The binder covered a largely helical surface of a YbaB/EbfC family nucleoid-associated protein from Candidatus Ryanbacteria. This surface comprised a stretch rich in methionine and glutamine, a short loop bearing a phenylalanine, and the C-terminal helix.

Target sequence: MRETCVFRNSKYSIKIMFDKLKDMYQMQKQAREMQALLGAERAVGSSKDGVIQITLSGSFDVVDVVVTDGAQLTKDVVQKDIKEAFTDAQQKVKGILMQKFKGMV

Starting sequence of the 76-residue minibinder: NDDDDAANNGGKLSRKAILIIIFAQQLIKILPQFGDKKSKKLIKKLEKIIELLLTKGNKAVKEAKEEFIEVLEEMQ

Co-folded model of the target and the binder:
Amino acid sequence: MRETCVFRNSKYSIKIMFDKLKDMYQMQKQAREMQALLGAERAVGSSKDGVIQITLSGSFDVVDVVVTDGAQLTKDVVQKDIKEAFTDAQQKVKGILMQKFKGMV
Amino acid sequence: NDDDDAANNGGKLSRKAILIIIFAQQLIKILPQFGDKKSKKLIKKLEKIIELLLTKGNKAVKEAKEEFIEVLEEMQ
Repeated sequence: MRETCVFRNSKYSIKIMFDKLKDMYQMQKQAREMQALLGAERAVGSSKDGVIQITLSGSFDVVDVVVTDGAQLTKDVVQKDIKEAFTDAQQKVKGILMQKFKGMV
Repeated sequence: NDDDDAANNGGKLSRKAILIIIFAQQLIKILPQFGDKKSKKLIKKLEKIIELLLTKGNKAVKEAKEEFIEVLEEMQ
């Protein structure tokens, strides 16, 4: 019967553990908020000839690809334009990361 | 408490220290997609930034911030 009479009298141990869990929870919450914030950012990269645009998220996921109507595309042009548009989009996402980091940190 | 500036309050990492770790972890997740030697070098720098914060705590925040900015600049 003493188990019910001895409530968890490690209140200070429980408080230390509770503070530790609170810190982990805050880190996980901030990580999820950061992932959501970055995932909502968009950067559009264009090929130099303007024929292909690639949209990346702030997490570098491809979220859209657009090819201009009426463009005459050869295999070599498409391959070049995809590389150019992707590289351009990547550089823009890197710029967004720099701005977010400097603004938040 | 949202004090970002370093006052050591019982060994807890500040908000800025936590954010640097989170940004570094995001880049470590992303950089392998690039697959080159430069990206591998940058990943090692990011790991050292995290280790610096975990071992030295809040007093390393200024140094860690500067090192992270260098990583981003080298990515460009």

All structures and binding effects described here were inferred by computation rather than observed. Each candidate carried one substitution in the binder and was compared with the template, meaning the best design up to that point.

F23Y was predicted to lower affinity sharply. Phe23, in binder helix 1, had lain among target Met34, Lys100, Phe101 and Met104, whereas the tyrosine candidate could not be placed reliably on the target. The added hydroxyl may have been costly to bury in such nonpolar surroundings.

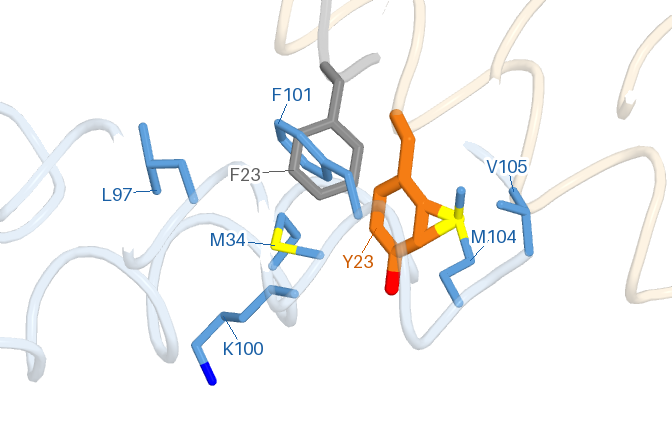
F23Y is shown with the old side chain in gray, the new one in orange, and target residues, including Met34, Phe101 and Met104, in blue. Each close-up shows one of several predicted models, with close polar atoms joined by dashes; the text counts only contacts that most of the models share.

I69K, applied to binder helix 3, yielded a looser binder than the template in the prediction. Ile69 had touched target Met98, Phe101 and Lys102, but lysine retained only Phe101. Reduced nonpolar contact and a positive charge near target Lys102 were both plausible causes.

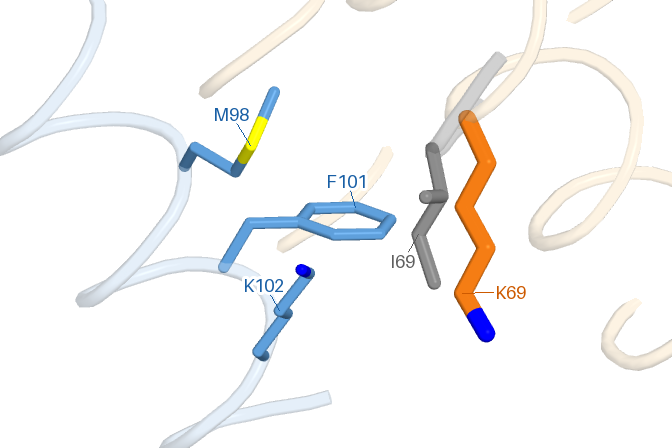
I69K is shown with target Met98, Phe101 and Lys102.

The E73N candidate was modelled to engage the target about as strongly as the template did. Glutamate and asparagine at this helix 3 position both only grazed target Met98, which suggested that the side chain and its charge contributed little.

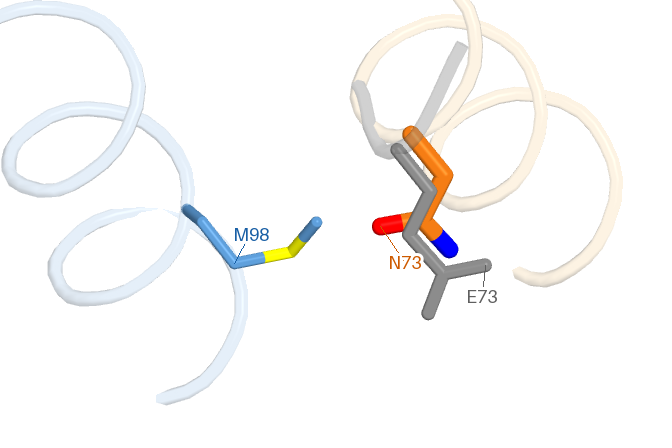
E73N is shown beside target Met98.

The L72N candidate suffered a large loss of predicted affinity. Leu72, in binder helix 3, had rested against target Leu97 and Met98, and with asparagine no dependable bound arrangement emerged. A polar amide was probably a poor replacement on this hydrophobic patch.

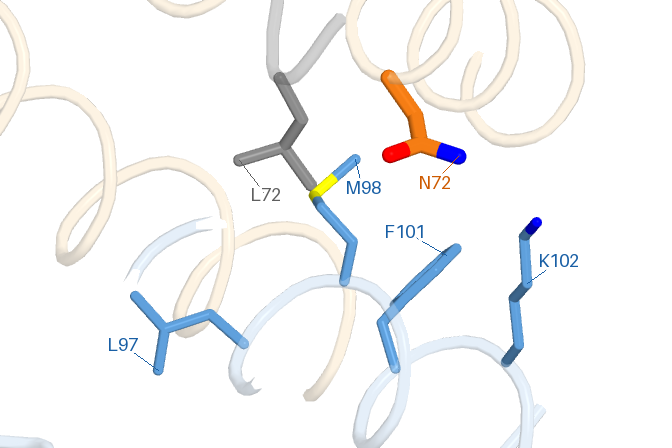
L72N is shown with target Leu97, Met98, Phe101 and Lys102.

With I69W, affinity was expected to stay about level. Tryptophan met target Met98, Phe101 and Lys102, just as isoleucine had. The site apparently had room for a large ring but gave no reward for it, and the template kept Ile69.

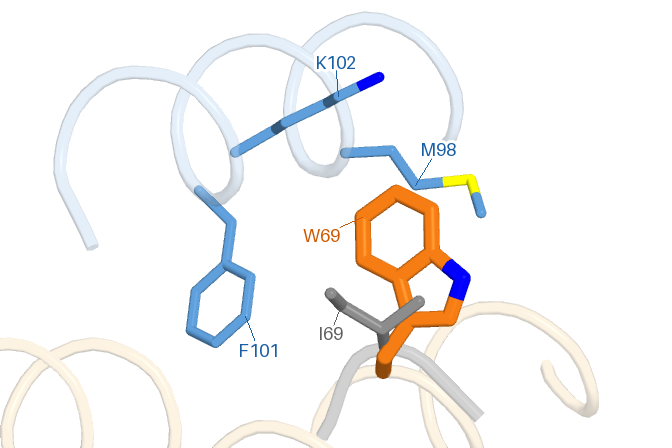
I69W is shown against target Met98, Phe101 and Lys102.

I69L yielded a binder computed to be roughly equivalent to the template. Leucine held target Phe101 and Lys102 but gave up Met98. Because that loss was tolerated here, the earlier penalty for lysine more likely reflected its charge or its lost contact with target Lys102.

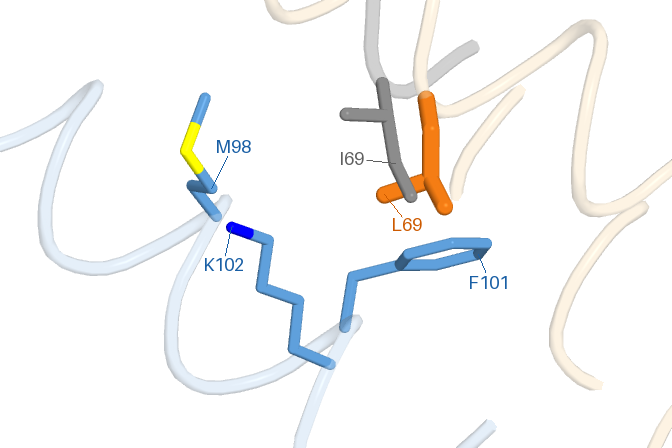
I69L is shown with target Met98, Phe101 and Lys102.

The K16W candidate was predicted to engage the target far less strongly than the template did. Lys16, in binder helix 1, had leaned on Val105, the last residue of the target. A rigid indole might not have fitted where flexible lysine did, but the modelled complex was too uncertain to establish a cause.

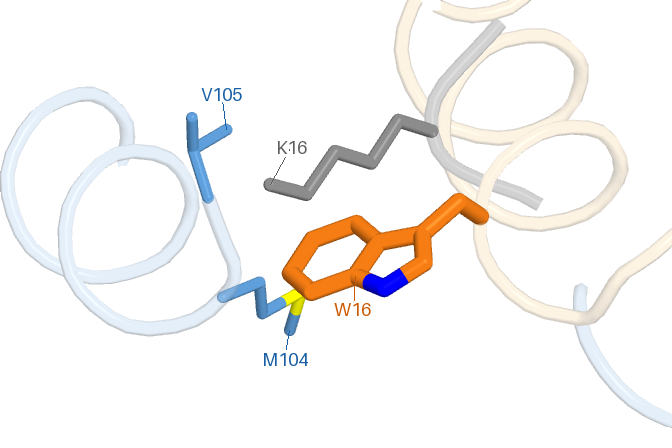
K16W is shown near target Met104 and Val105.

The I22Y candidate lost predicted affinity. Ile22, in binder helix 1, had nestled against target Gln30, Ala31 and Met34, while tyrosine lay farther along that helix, at Met34, Gln35 and Leu38. Binder Leu19 gained contact with target Met34, and binder Phe23 with target Leu38, without making up the difference. The ring was probably too large for the original site.

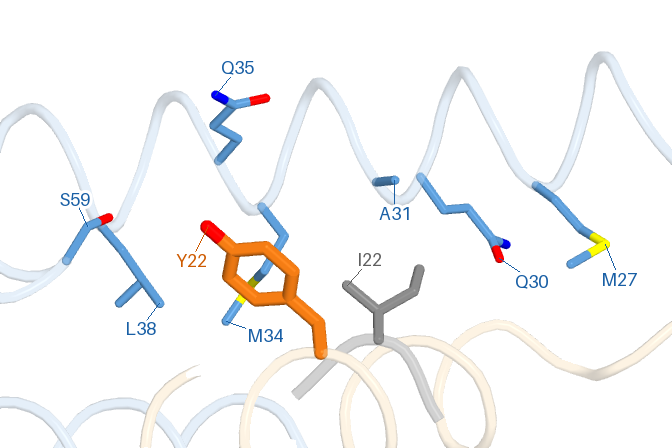
I22Y is shown with target Gln30, Ala31, Met34, Gln35 and Leu38.

With K65E, affinity was expected to fall steeply. Lys65, in binder helix 3, had lain against target Phe101 and Val105 and formed a hydrogen bond to the Val105 backbone. Glutamate only brushed Val105, and binder Ile20 lost its contact with that residue. A carboxylate cannot donate the same bond, and it may also have been repelled by the target's C-terminus.

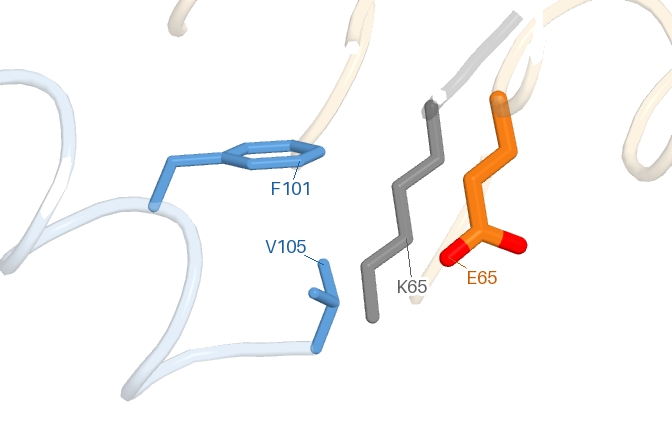
K65E is shown with target Phe101 and Val105.

Q26K, in binder helix 1, yielded a binder on a par with the template in the prediction. Glutamine had skimmed target Gln35 and Leu38, and lysine settled more fully onto Leu38. Binder Ile18 and Leu19 also reached target Gln26 and Gln30, respectively. These added contacts brought no evident benefit, and the substitution was not retained.

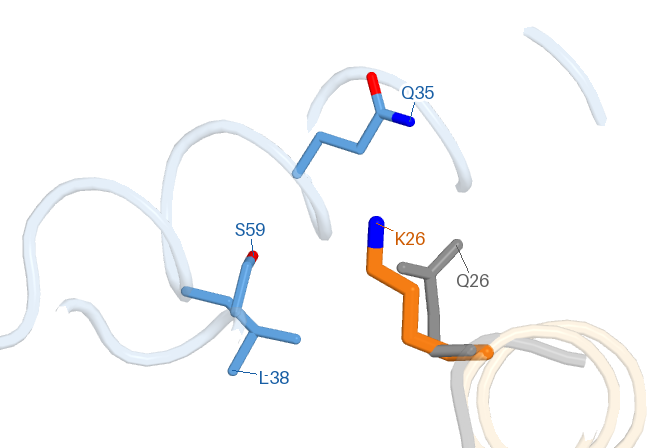
Q26K is shown with target Gln35, Leu38 and Ser59.

The K12N candidate was computed to engage the target about as well as the template did. Lys12, in the loop before binder helix 1, had contacted target Asp23, whereas asparagine made only glancing contact with Asp19 and Asp23. Despite these acidic neighbours, the positive charge appeared dispensable.

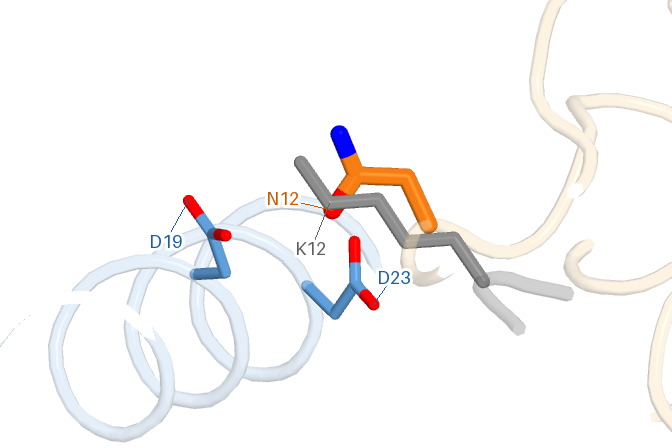
K12N is shown beside target Asp19 and Asp23.

The I22V candidate gained predicted affinity and became the template. Valine preserved the contacts with target Gln30, Ala31 and Met34 and added Met27. Binder Leu13 also came against target Asp23, and binder Ile18 against target Gln26. Together with the tyrosine result, this suggested that a smaller branched side chain let the two helices sit more snugly.

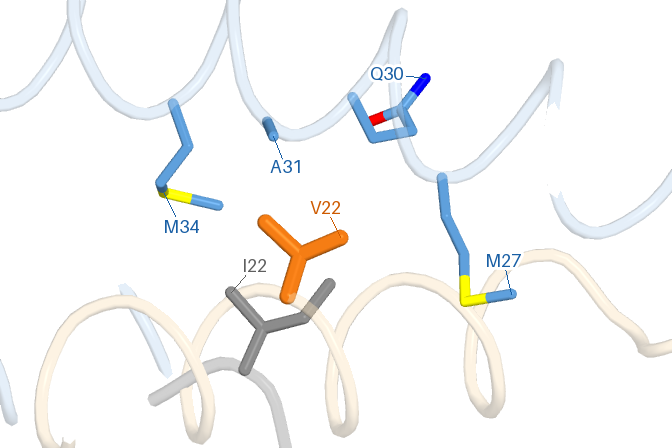
I22V is shown with target Met27, Gln30, Ala31 and Met34.

With Q33K added to the Val22 template, affinity was expected to rise, and the substitution was carried forward. Gln33, in binder helix 1, had made no persistent contact with the target. Lysine reached the target loop, forming a salt bridge with Asp61, a hydrogen bond to the Ser59 backbone and a contact with Phe60. Its length and complementary charge probably explained the gain. Elsewhere, binder Gly10 gained a backbone hydrogen bond to target Lys22 and binder Gln26 met target Gln35, while binder Lys16 and Phe23 lost contacts at the target's C-terminal tip.

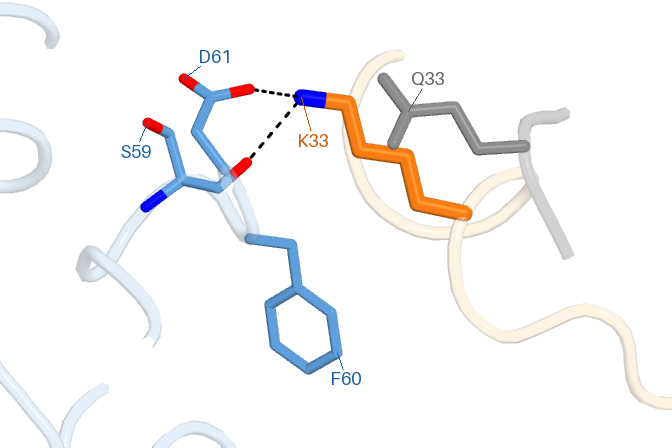
Q33K is shown with target Ser59, Phe60 and Asp61.

I18A, applied to this new template, yielded a much looser binder in the prediction. Ile18, in binder helix 1, had covered target Gln26, Met27 and Gln30, but alanine scarcely reached the latter two. Backbone hydrogen bonds from binder Gly10 and Leu13 to target Lys22 and Asp23 disappeared, as did the contact of binder Lys33 with target Phe60, although binder Ile69 gained target Lys102. The bulk of isoleucine seemed both to fill the interface and to steady the preceding loop.

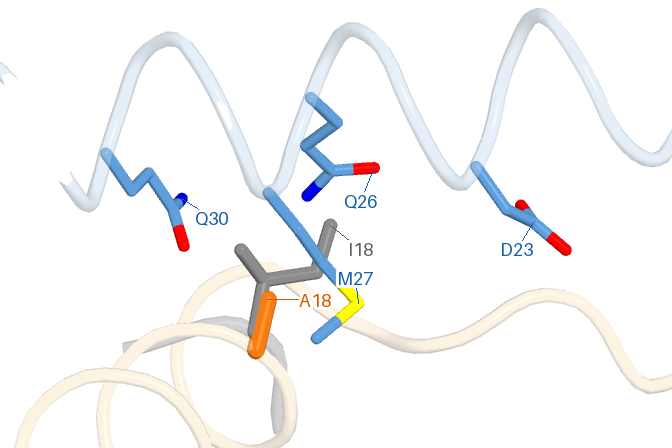
I18A is shown with target Asp23, Gln26, Met27 and Gln30.

The F23V candidate was modelled to engage the target far more weakly than the template did. Binder Phe23 had spanned target Met34, Leu97, Lys100 and Phe101, and valine gave no trustworthy complex. Valine was presumably too short to bridge the two target helices. Given the tyrosine result, the position appeared sensitive to both size and polarity.

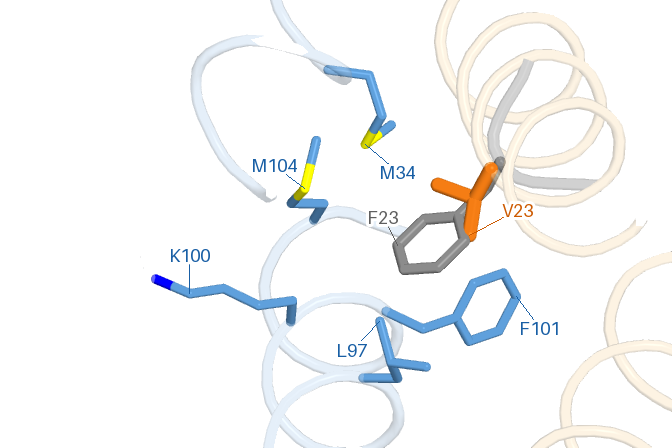
F23V, laid onto the earlier design's pose, is shown with target Met34, Leu97, Lys100 and Phe101.

The K65E candidate, now built on the template carrying Val22 and Lys33, again lost much of its predicted affinity. Glutamate stayed against target Val105 this time, but lacked lysine's hydrogen bond to it and its contact with Phe101. Binder Gly10, Ile20 and Ile69 lost their links to target Lys22, Val105 and Phe101, respectively, while binder Lys16 regained Val105. Simply touching the end of the target chain was apparently insufficient.

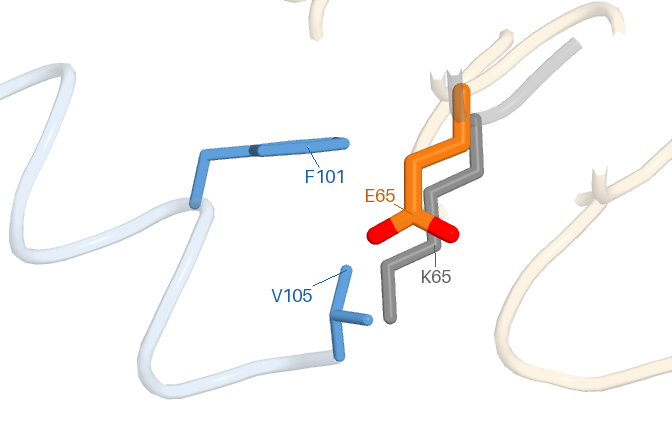
K65E is shown beside target Phe101 and Val105.

With F34M, in binder helix 1, affinity was expected to remain much the same. Methionine kept phenylalanine's contacts with target Phe60 and Lys94 and added a backbone hydrogen bond to Gln90. A flexible nonpolar chain seemed to serve as well as the ring, and Phe34 stayed in the template.

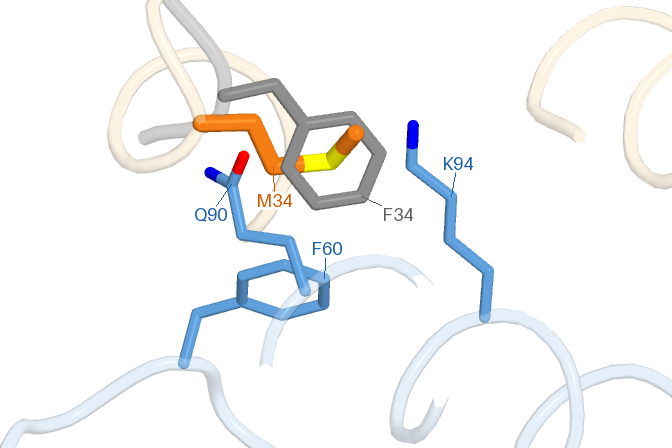
F34M is shown with target Phe60, Gln90 and Lys94.

F68I, in binder helix 3, yielded a tighter binder in the prediction and was taken into the template. Both side chains contacted target Phe101, so the direct contact did not explain the gain. Binder Lys16, Ile69 and Leu72 picked up target Val105, Lys102 and Leu97, respectively, while binder Phe23, Lys33 and Met75 ceased to rest against target Lys100, Phe60 and Lys94. The smaller residue may have let helix 3 settle better along the target's C-terminal helix.

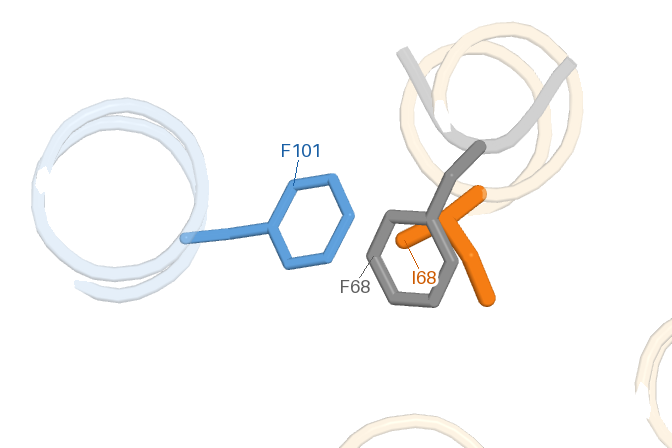
F68I is shown against target Phe101.

The L72F candidate was predicted to engage the target less strongly than the template did. Phenylalanine touched target Leu97, Met98 and Phe101, as leucine had, but the wider interface shifted. Binder Gly10, Lys16 and Gln26 lost target Lys22, Val105 and Gln35, respectively, while binder Phe23 regained target Lys100 and Met104, and binder Lys33 regained target Phe60. The larger ring may have nudged the binder into a less favorable position.

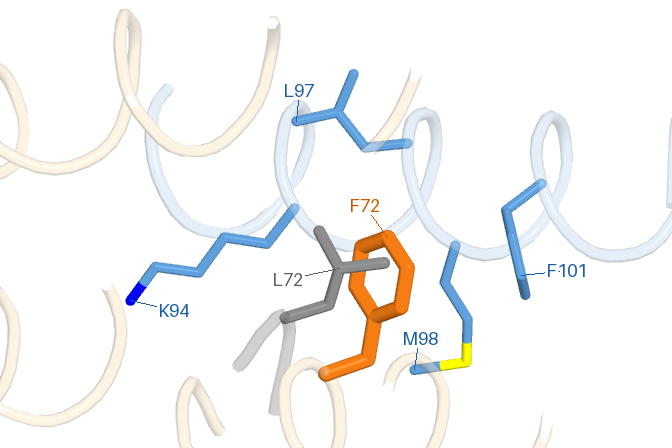
L72F is shown with target Lys94, Leu97, Met98 and Phe101.

The best design overall combined I22V, Q33K and F68I. It ranked far above the starting sequence in predicted binding, and its interface was modelled with confidence.

Final binder sequence: NDDDDAANNGGKLSRKAILIIVFAQQLIKILPKFGDKKSKKLIKKLEKIIELLLTKGNKAVKEAKEEIIEVLEEMQ

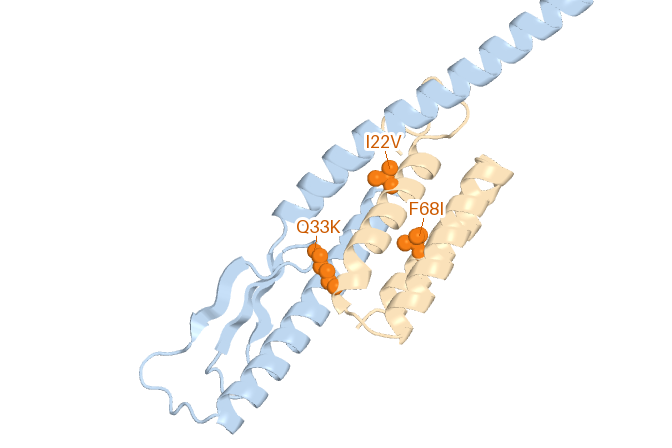
The final complex is shown with the target in pale blue, the binder in pale orange, and the side chains that differ from the start as orange spheres.

Taken together, the predictions favored a binder with a closely sized hydrophobic face and a lysine anchored on either side of it. Along the target helix running from Gln26 to Met34, they favored a substantial aliphatic residue at binder position 18 and a small branched one, valine, at position 22. Binder Phe23 bridged target Met34 and Phe101, and neither replacement tried was tolerated. Against target Leu97, Met98 and Phe101, the aliphatic binder residues Ile68 and Leu72 were each preferred to phenylalanine. The polar anchors were binder Lys65, bonded to the backbone of target Val105, and binder Lys33, paired with target Asp61 and the backbone of Ser59.

Binder positions 34 and 69 accepted the other nonpolar side chains tried, and the polar exchanges at positions 12, 26 and 73 made little difference. In the binder, the predictions argued against added polarity at positions 23 and 72, lysine at 69, glutamate at 65, shortened side chains at 18 and 23, and bulky rings at 16, 22, 68 and 72.